An antibody Fv against a BON domain-containing protein

The starting design is an antibody Fv modelled against a BON domain-containing protein from Gammaproteobacteria bacterium SG8_31, where it sits across a helix, neighbouring strands and their loops. All structures and binding effects here are computed estimates that no experiment has confirmed.

Target sequence: MDEGEGDVDATWASSYSSTDEDSELARRIGHRLEADPALEKEDLHVQVRRGVVTLKGEVTDIQTLDRAVQTAAGVEGVRRVVSKLTVEVSPS

Starting design: VH: EVKLLESGPGLVAPSESLSITCTISGFILTYSIDSWIRQPPGKGLEWLGVIWTGGNADFNSLFKSRLSITRDNSKSQVFLEMDSLQTDDTAMYYCAKYIHSFNEEYWGQGTSVTVSS VL: EIVMTQSPKFMSTSIGDRVNITCKATQNIDEEVTWYQQKPGQSPQALIFLADDRYTGVPARFTGSGSGTDFTLTINNVKSEDLADYFCLQLLYAPWTFGSGTKLEIK

Numbering runs sequentially along each chain, without an antibody numbering scheme. Heavy-chain Leu29, Tyr31, Thr53, His100 and Ser101 meet the target helix from Asp66 to Ala73, while Tyr98, His100 and Asn103 hydrogen-bond to the exposed backbone of a target strand. Light-chain Asp30, Glu31, Glu32 and Asp53 pair with target Arg50, Arg49, Arg79 and Lys84, respectively. Each step alters the best design so far, called the template, and is compared with it.

The first step, the heavy-chain S101P/light-chain F49L variant, is predicted to lose much of its affinity. In the template, Ser101 in CDR-H3 hydrogen-bonds to target Asp66, and framework Phe49 rests against target Arg80 and Val82. Proline cannot donate that bond and leucine offers less surface, but the variant has no reliable modelled placement, so the cause is uncertain.

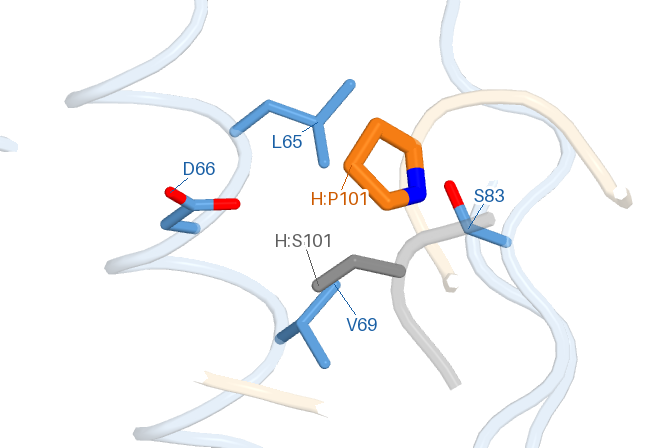
Heavy-chain S101P near target Asp66 and Val69, with the old side chain gray, the new one orange and target residues blue. Throughout, dashed lines are the polar contacts of just the one model drawn; the text counts only contacts that most of the models share.

Here light-chain L50R/D53S, both in CDR-L2, lowers predicted binding. Arg50 keeps the leucine's contact with target Val52, but Ser53 gives up the salt bridge to target Lys84. The bridge from light-chain Glu32 to target Arg79 also goes. Adding a positive charge and removing a negative one probably suits this basic surface poorly.

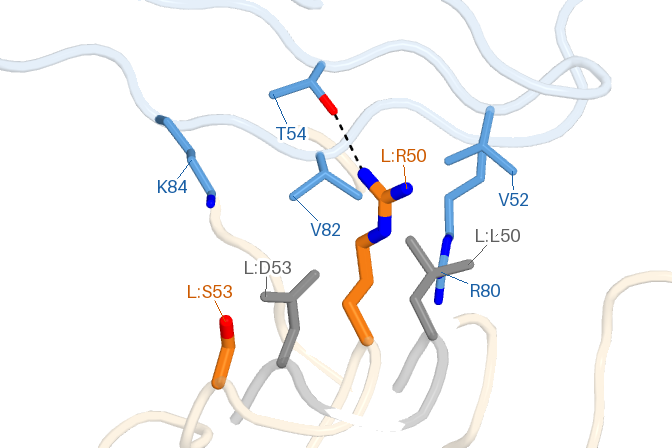
Light-chain L50R/D53S near target Val52, Arg80 and Lys84.

For heavy-chain H100G, predicted binding moves downward. His100 in CDR-H3 lies between helix and strand, touching target Val69, Ala73, Arg80 and Val81 and hydrogen-bonding to the Val81 backbone. Glycine only grazes the strand. Heavy-chain Tyr31 picks up the Val81 bond, but this apparently cannot replace a side chain at 100.

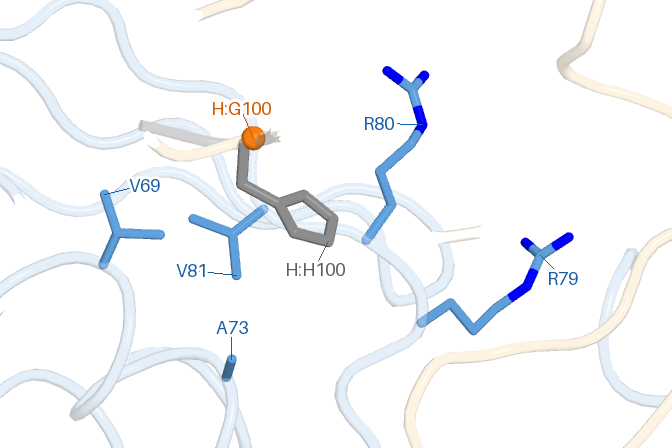
Heavy-chain H100G among target Val69, Ala73, Arg80 and Val81.

The heavy-chain W52Y/light-chain W96Y variant roughly keeps its predicted affinity. Tyr52 in CDR-H2 lies against target Arg79 as tryptophan did, and Tyr96 in CDR-L3 merely brushes that arginine, where Trp96 had no stable contact. Either ring at 52 seems able to support the arginine. With no clear gain, neither change is kept.

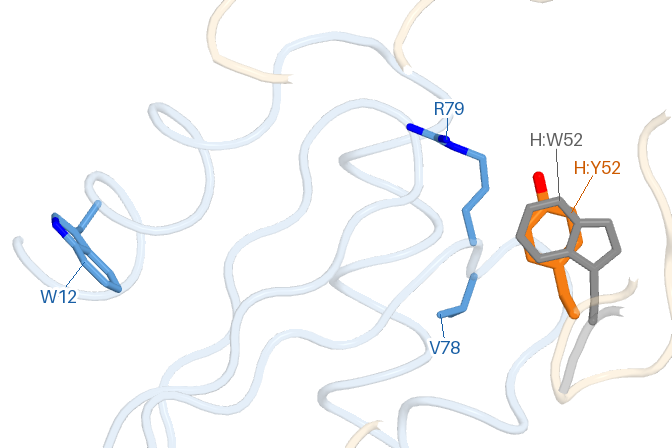
Heavy-chain W52Y beside target Val78 and Arg79.

Here light-chain Y93H keeps modelled binding about steady. Neither residue at this CDR-L3 position holds a lasting target contact, which may explain the tolerance. Heavy-chain Tyr31 gains contact with target Ala73 and Gly74 without evident benefit, and the starting design remains the template.

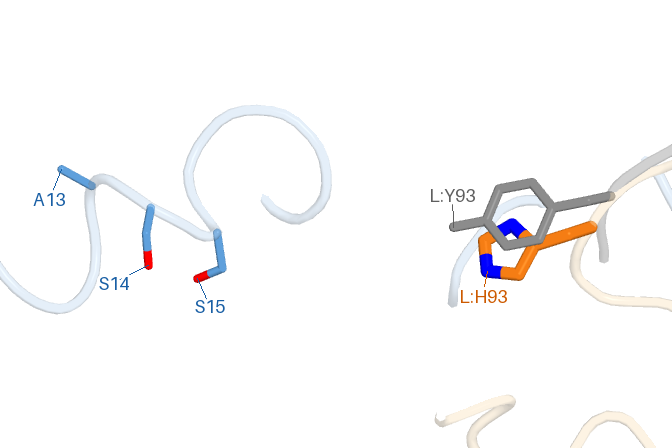
Light-chain Y93H near target Ala13, Ser14 and Ser15.

With heavy-chain L29I/light-chain Y55K, predicted binding falls steeply. In the template, Leu29 in CDR-H1 touches target Asp66, and Tyr55 in CDR-L2 hydrogen-bonds to target Arg80. Lysine could repel that arginine, and isoleucine's branching could disturb its loop. The model cannot settle on a placement, leaving both ideas unverified.

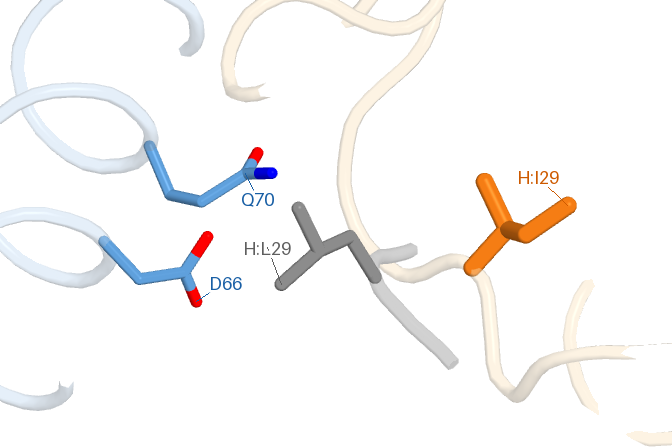
Heavy-chain L29I near target Asp66 and Gln70.

The heavy-chain S101R variant is predicted to lose affinity. Arginine replaces the serine's hydrogen bond to target Asp66 with a salt bridge and added packing, so the contacts alone do not explain the loss. Perhaps fixing a long, charged side chain against the helix costs more than it returns.

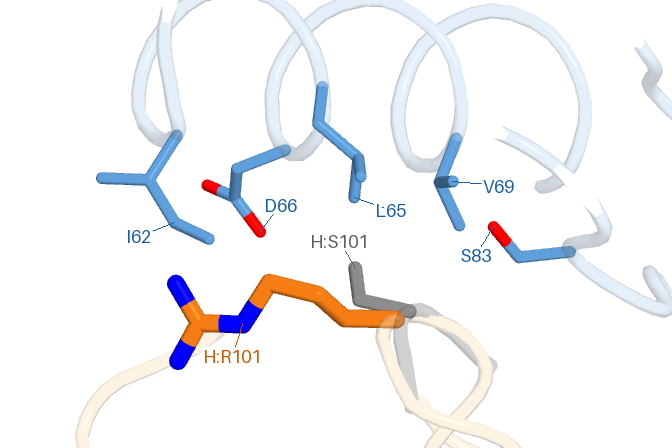
Heavy-chain S101R near target Ile62, Leu65, Asp66 and Val69.

Here light-chain D30E/F49W sharply lowers predicted binding. Both changes keep their chemistry but add size: Asp30 in CDR-L1 pairs with target Arg50, and Phe49 lies against target Arg80 and Val82. Crowding is plausible, but no trustworthy complex emerges to show it.

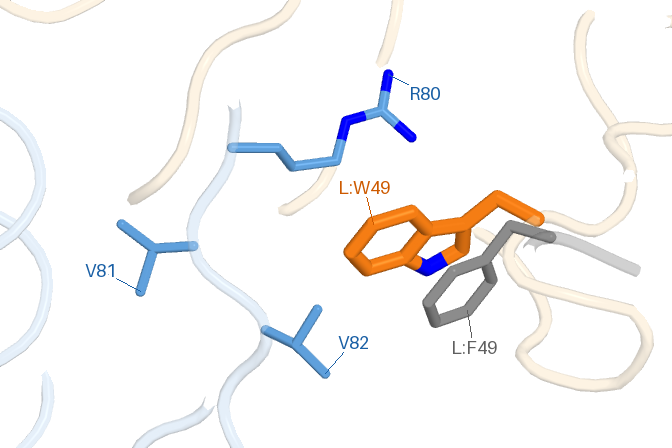
Light-chain F49W beside target Arg80, Val81 and Val82.

Heavy-chain D58G/light-chain D30N sends predicted binding far downward. Asn30 lacks the charge that pairs with target Arg50, while Asp58 in CDR-H2 has no persistent target contact to lose. Removing acids may weaken attraction to this basic face, and glycine may loosen the fold, though the variant's placement is too uncertain to tell.

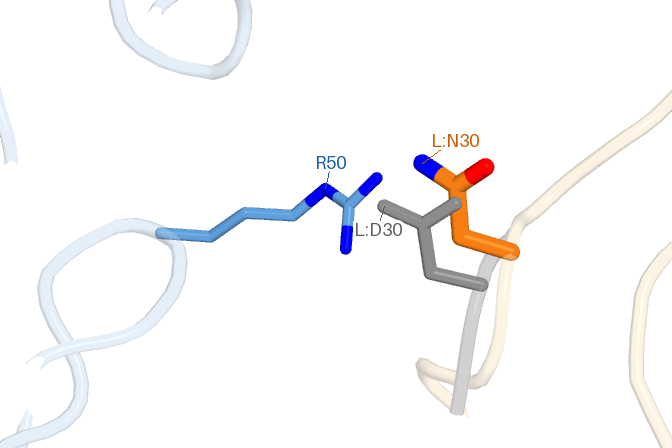
Light-chain D30N beside target Arg50.

The heavy-chain G54Q/H100Q variant gains predicted affinity. Gly54 in CDR-H2 had no steady contact, whereas Gln54 hydrogen-bonds to the backbone of target Ala73, Val75 and Val78, where the helix runs into a loop. Gln100 touches less of the target than histidine but retains the Val81 backbone bond that glycine lost. Light-chain Tyr93 also gains a hydrogen bond to target Arg50. Glutamine's amide can both donate and accept hydrogen bonds, which likely suits exposed backbone. The changes share the credit, and both enter the template.

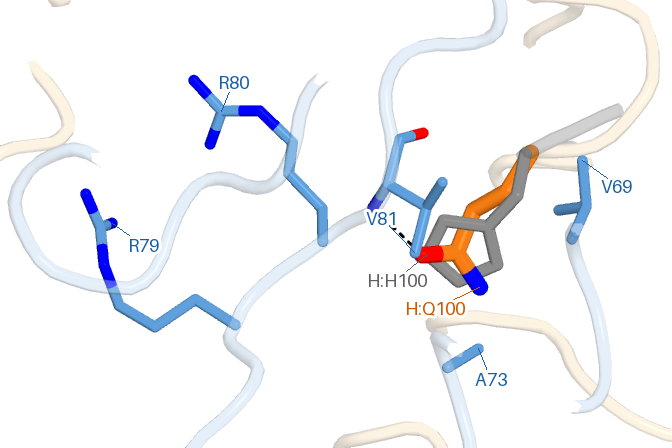
Heavy-chain H100Q among target Val69, Ala73, Arg80 and Val81.

Here light-chain L91R/L92F, in CDR-L3, lowers computed binding. Leu91 only skims target Arg79 and Arg80, and arginine there puts a positive charge close to Arg80. Phe92 rests on target Arg50 as leucine did, but the bond from light-chain Tyr93 to that residue disappears. Repulsion is a likely contributor.

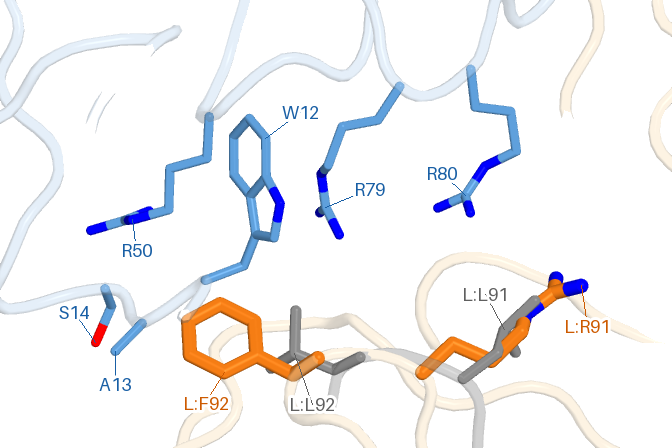
Light-chain L91R/L92F near target Arg50, Arg79 and Arg80.

For light-chain L92A, the predicted direction is upward. Leucine's packing against target Arg50 gives way to a hydrogen bond from the Ala92 backbone. That arginine leaves light-chain Asp30 and the Tyr93 hydrogen bond, and pairs instead with light-chain Glu32, which still holds target Arg79. The small side chain probably lets Arg50 settle closer to the loop. This change joins the template.

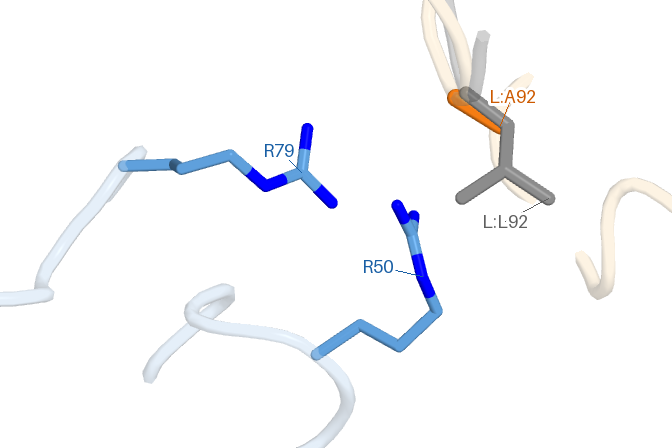
Light-chain L92A near target Arg50 and Arg79.

The light-chain Y55D/A92S variant is expected to lose affinity. Ser92 keeps the backbone bond to target Arg50 and adds one from its hydroxyl. Asp55, despite its complementary charge, does not take over tyrosine's bond to target Arg80. Heavy-chain Asn103 also loses its bond to target Ser83, and light-chain Phe49 leaves target Val82. This suggests that the trouble lies around 55, where aspartate may be too short.

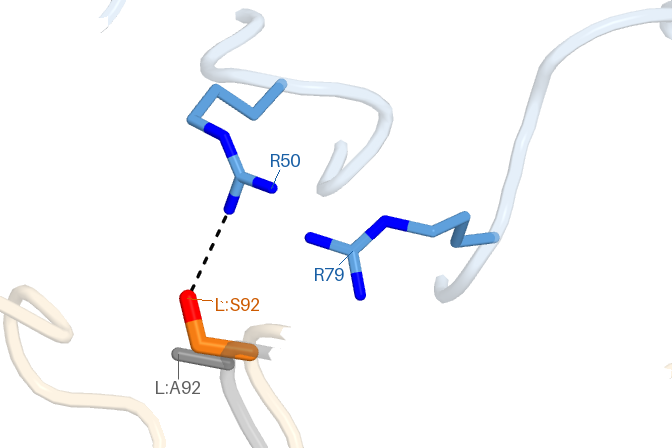
Light-chain A92S near target Arg50 and Arg79.

Here heavy-chain L29Y/light-chain E32D greatly lowers predicted binding. Tyr29 adds a hydrogen bond to target Asp66 but loses the backbone bond that Leu29 now makes to target Gln70. The shorter Asp32 in CDR-L1 holds target Arg79 but not Arg50, which abandons the light-chain Ala92 backbone and returns to its earlier partners. Glutamate's reach seems to matter, although the tyrosine may also contribute.

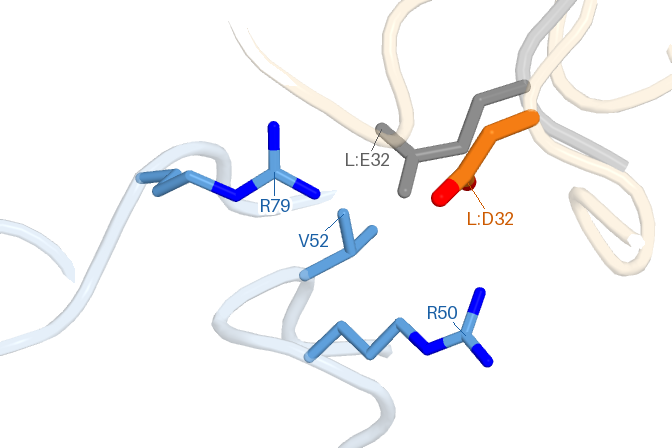
Light-chain E32D near target Arg50, Val52 and Arg79.

With light-chain E32S/A92Y, modelled binding drops a long way. Ser32 holds neither target Arg50 nor Arg79. Tyr92 trades the backbone bond to Arg50 for packing against it and target Trp12 and Ala13. The whole binder shifts, losing contacts at target Val82 and Ser83. The new aromatic surface apparently cannot repay the lost polar anchors.

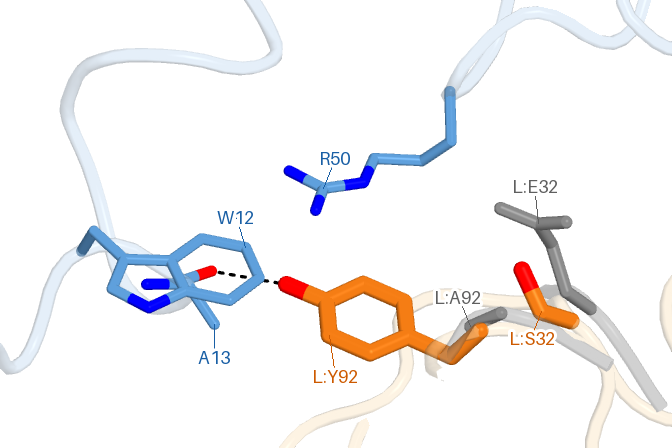
Light-chain E32S/A92Y near target Trp12, Ala13 and Arg50, with the old binder laid onto the new pose.

The heavy-chain T53S/light-chain Y55I variant loses predicted affinity. Ser53 in CDR-H2 settles against target Ala73, which threonine only grazes in this template. Ile55 cannot supply tyrosine's hydrogen bond to target Arg80, although light-chain Asp53 now pairs with that arginine. The same Val82 and Ser83 contacts vanish as with aspartate at 55, suggesting that Tyr55 steadies this edge of the interface.

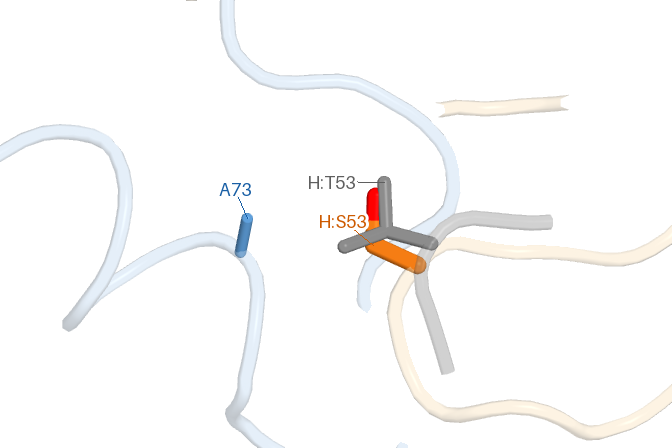
Heavy-chain T53S beside target Ala73.

Here light-chain D30W/L50Y lowers expected binding. Asp30, now paired with target Arg49, becomes a tryptophan that lies on target Arg50 and forms no salt bridge. Tyr50 touches target Val52 but loses the contact leucine now makes with Val82. Either the missing charge or a poorer fit between the valines could be responsible.

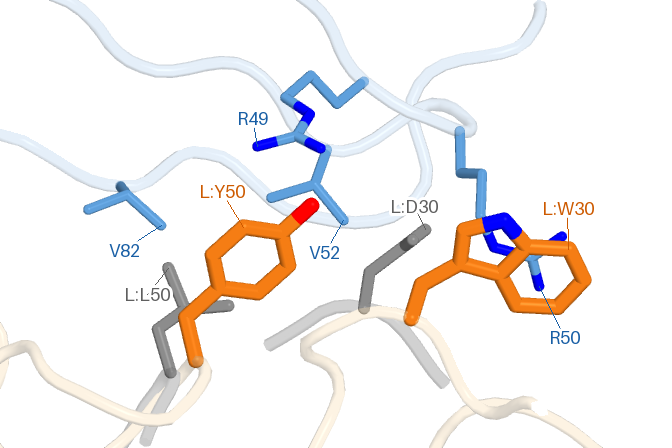
Light-chain D30W/L50Y near target Arg49, Arg50, Val52 and Val82.

Heavy-chain Y31R/W52Y moves predicted binding upward. Tyr31 in CDR-H1 only brushes target Gln70, whereas Arg31 lies against it and hydrogen-bonds to it through its own backbone. Neighbouring heavy-chain Thr30 gains a bond to Gln70 too. Tyr52 preserves the contact with target Arg79. Since W52Y was part of a neutral pair earlier, a better-seated CDR-H1 is the likelier explanation, though Y31R is never tried alone. Both changes are kept.

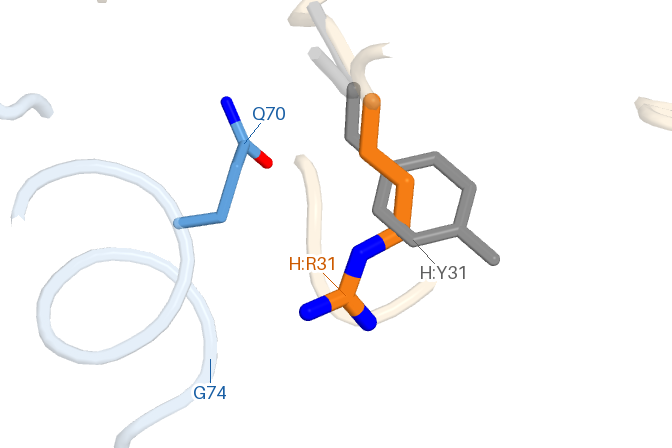
Heavy-chain Y31R near target Gln70 and Gly74.

This last template is the best design overall, carrying heavy-chain Y31R/W52Y/G54Q/H100Q and light-chain L92A. It is predicted to bind far better than the starting design, with a confidently modelled interface.

Final design: VH: EVKLLESGPGLVAPSESLSITCTISGFILTRSIDSWIRQPPGKGLEWLGVIYTQGNADFNSLFKSRLSITRDNSKSQVFLEMDSLQTDDTAMYYCAKYIQSFNEEYWGQGTSVTVSS VL: EIVMTQSPKFMSTSIGDRVNITCKATQNIDEEVTWYQQKPGQSPQALIFLADDRYTGVPARFTGSGSGTDFTLTINNVKSEDLADYFCLQLAYAPWTFGSGTKLEIK

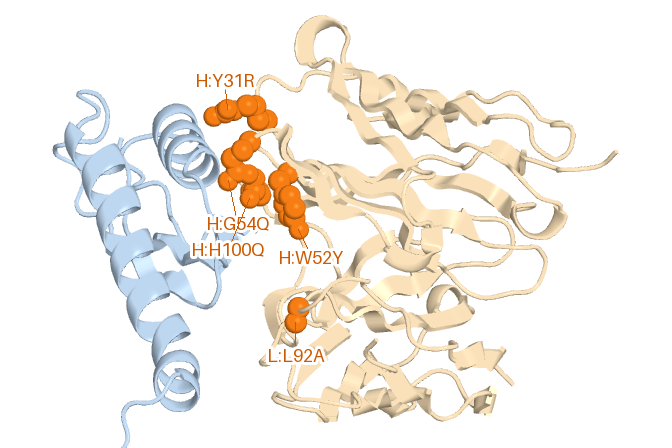
The whole final complex, with the target pale blue, the binder pale orange and side chains that differ from the start as orange spheres.

The predictions favor a heavy chain that hydrogen-bonds to the target's helix and exposed backbone. Gln54 reaches the end of the helix, Gln100 and Asn103 hold the strand at target Val81 and Ser83, and Thr30, Arg31 and a small Ser101 meet target Asp66 and Gln70. Either tyrosine or tryptophan at heavy-chain 52 can cover target Arg79.

In the light chain, the predictions favor acids with enough reach for the basic patch: Glu32 for target Arg50 and Arg79, and Asp53 for target Lys84. Alanine at 92 appears to give the arginine access to the binder's backbone. Tyr55 holds target Arg80, while Phe49 and Leu50 cover target Val82.

The computed results argue against glycine at heavy-chain 100 and arginine at heavy-chain 101. More tentatively, because these changes come in pairs, they discourage new positive charge at light-chain 50, 55 or 91, shortening light-chain Glu32, aromatic bulk at light-chain 92, and replacing heavy-chain Leu29 or light-chain Asp30, Phe49 or Tyr55.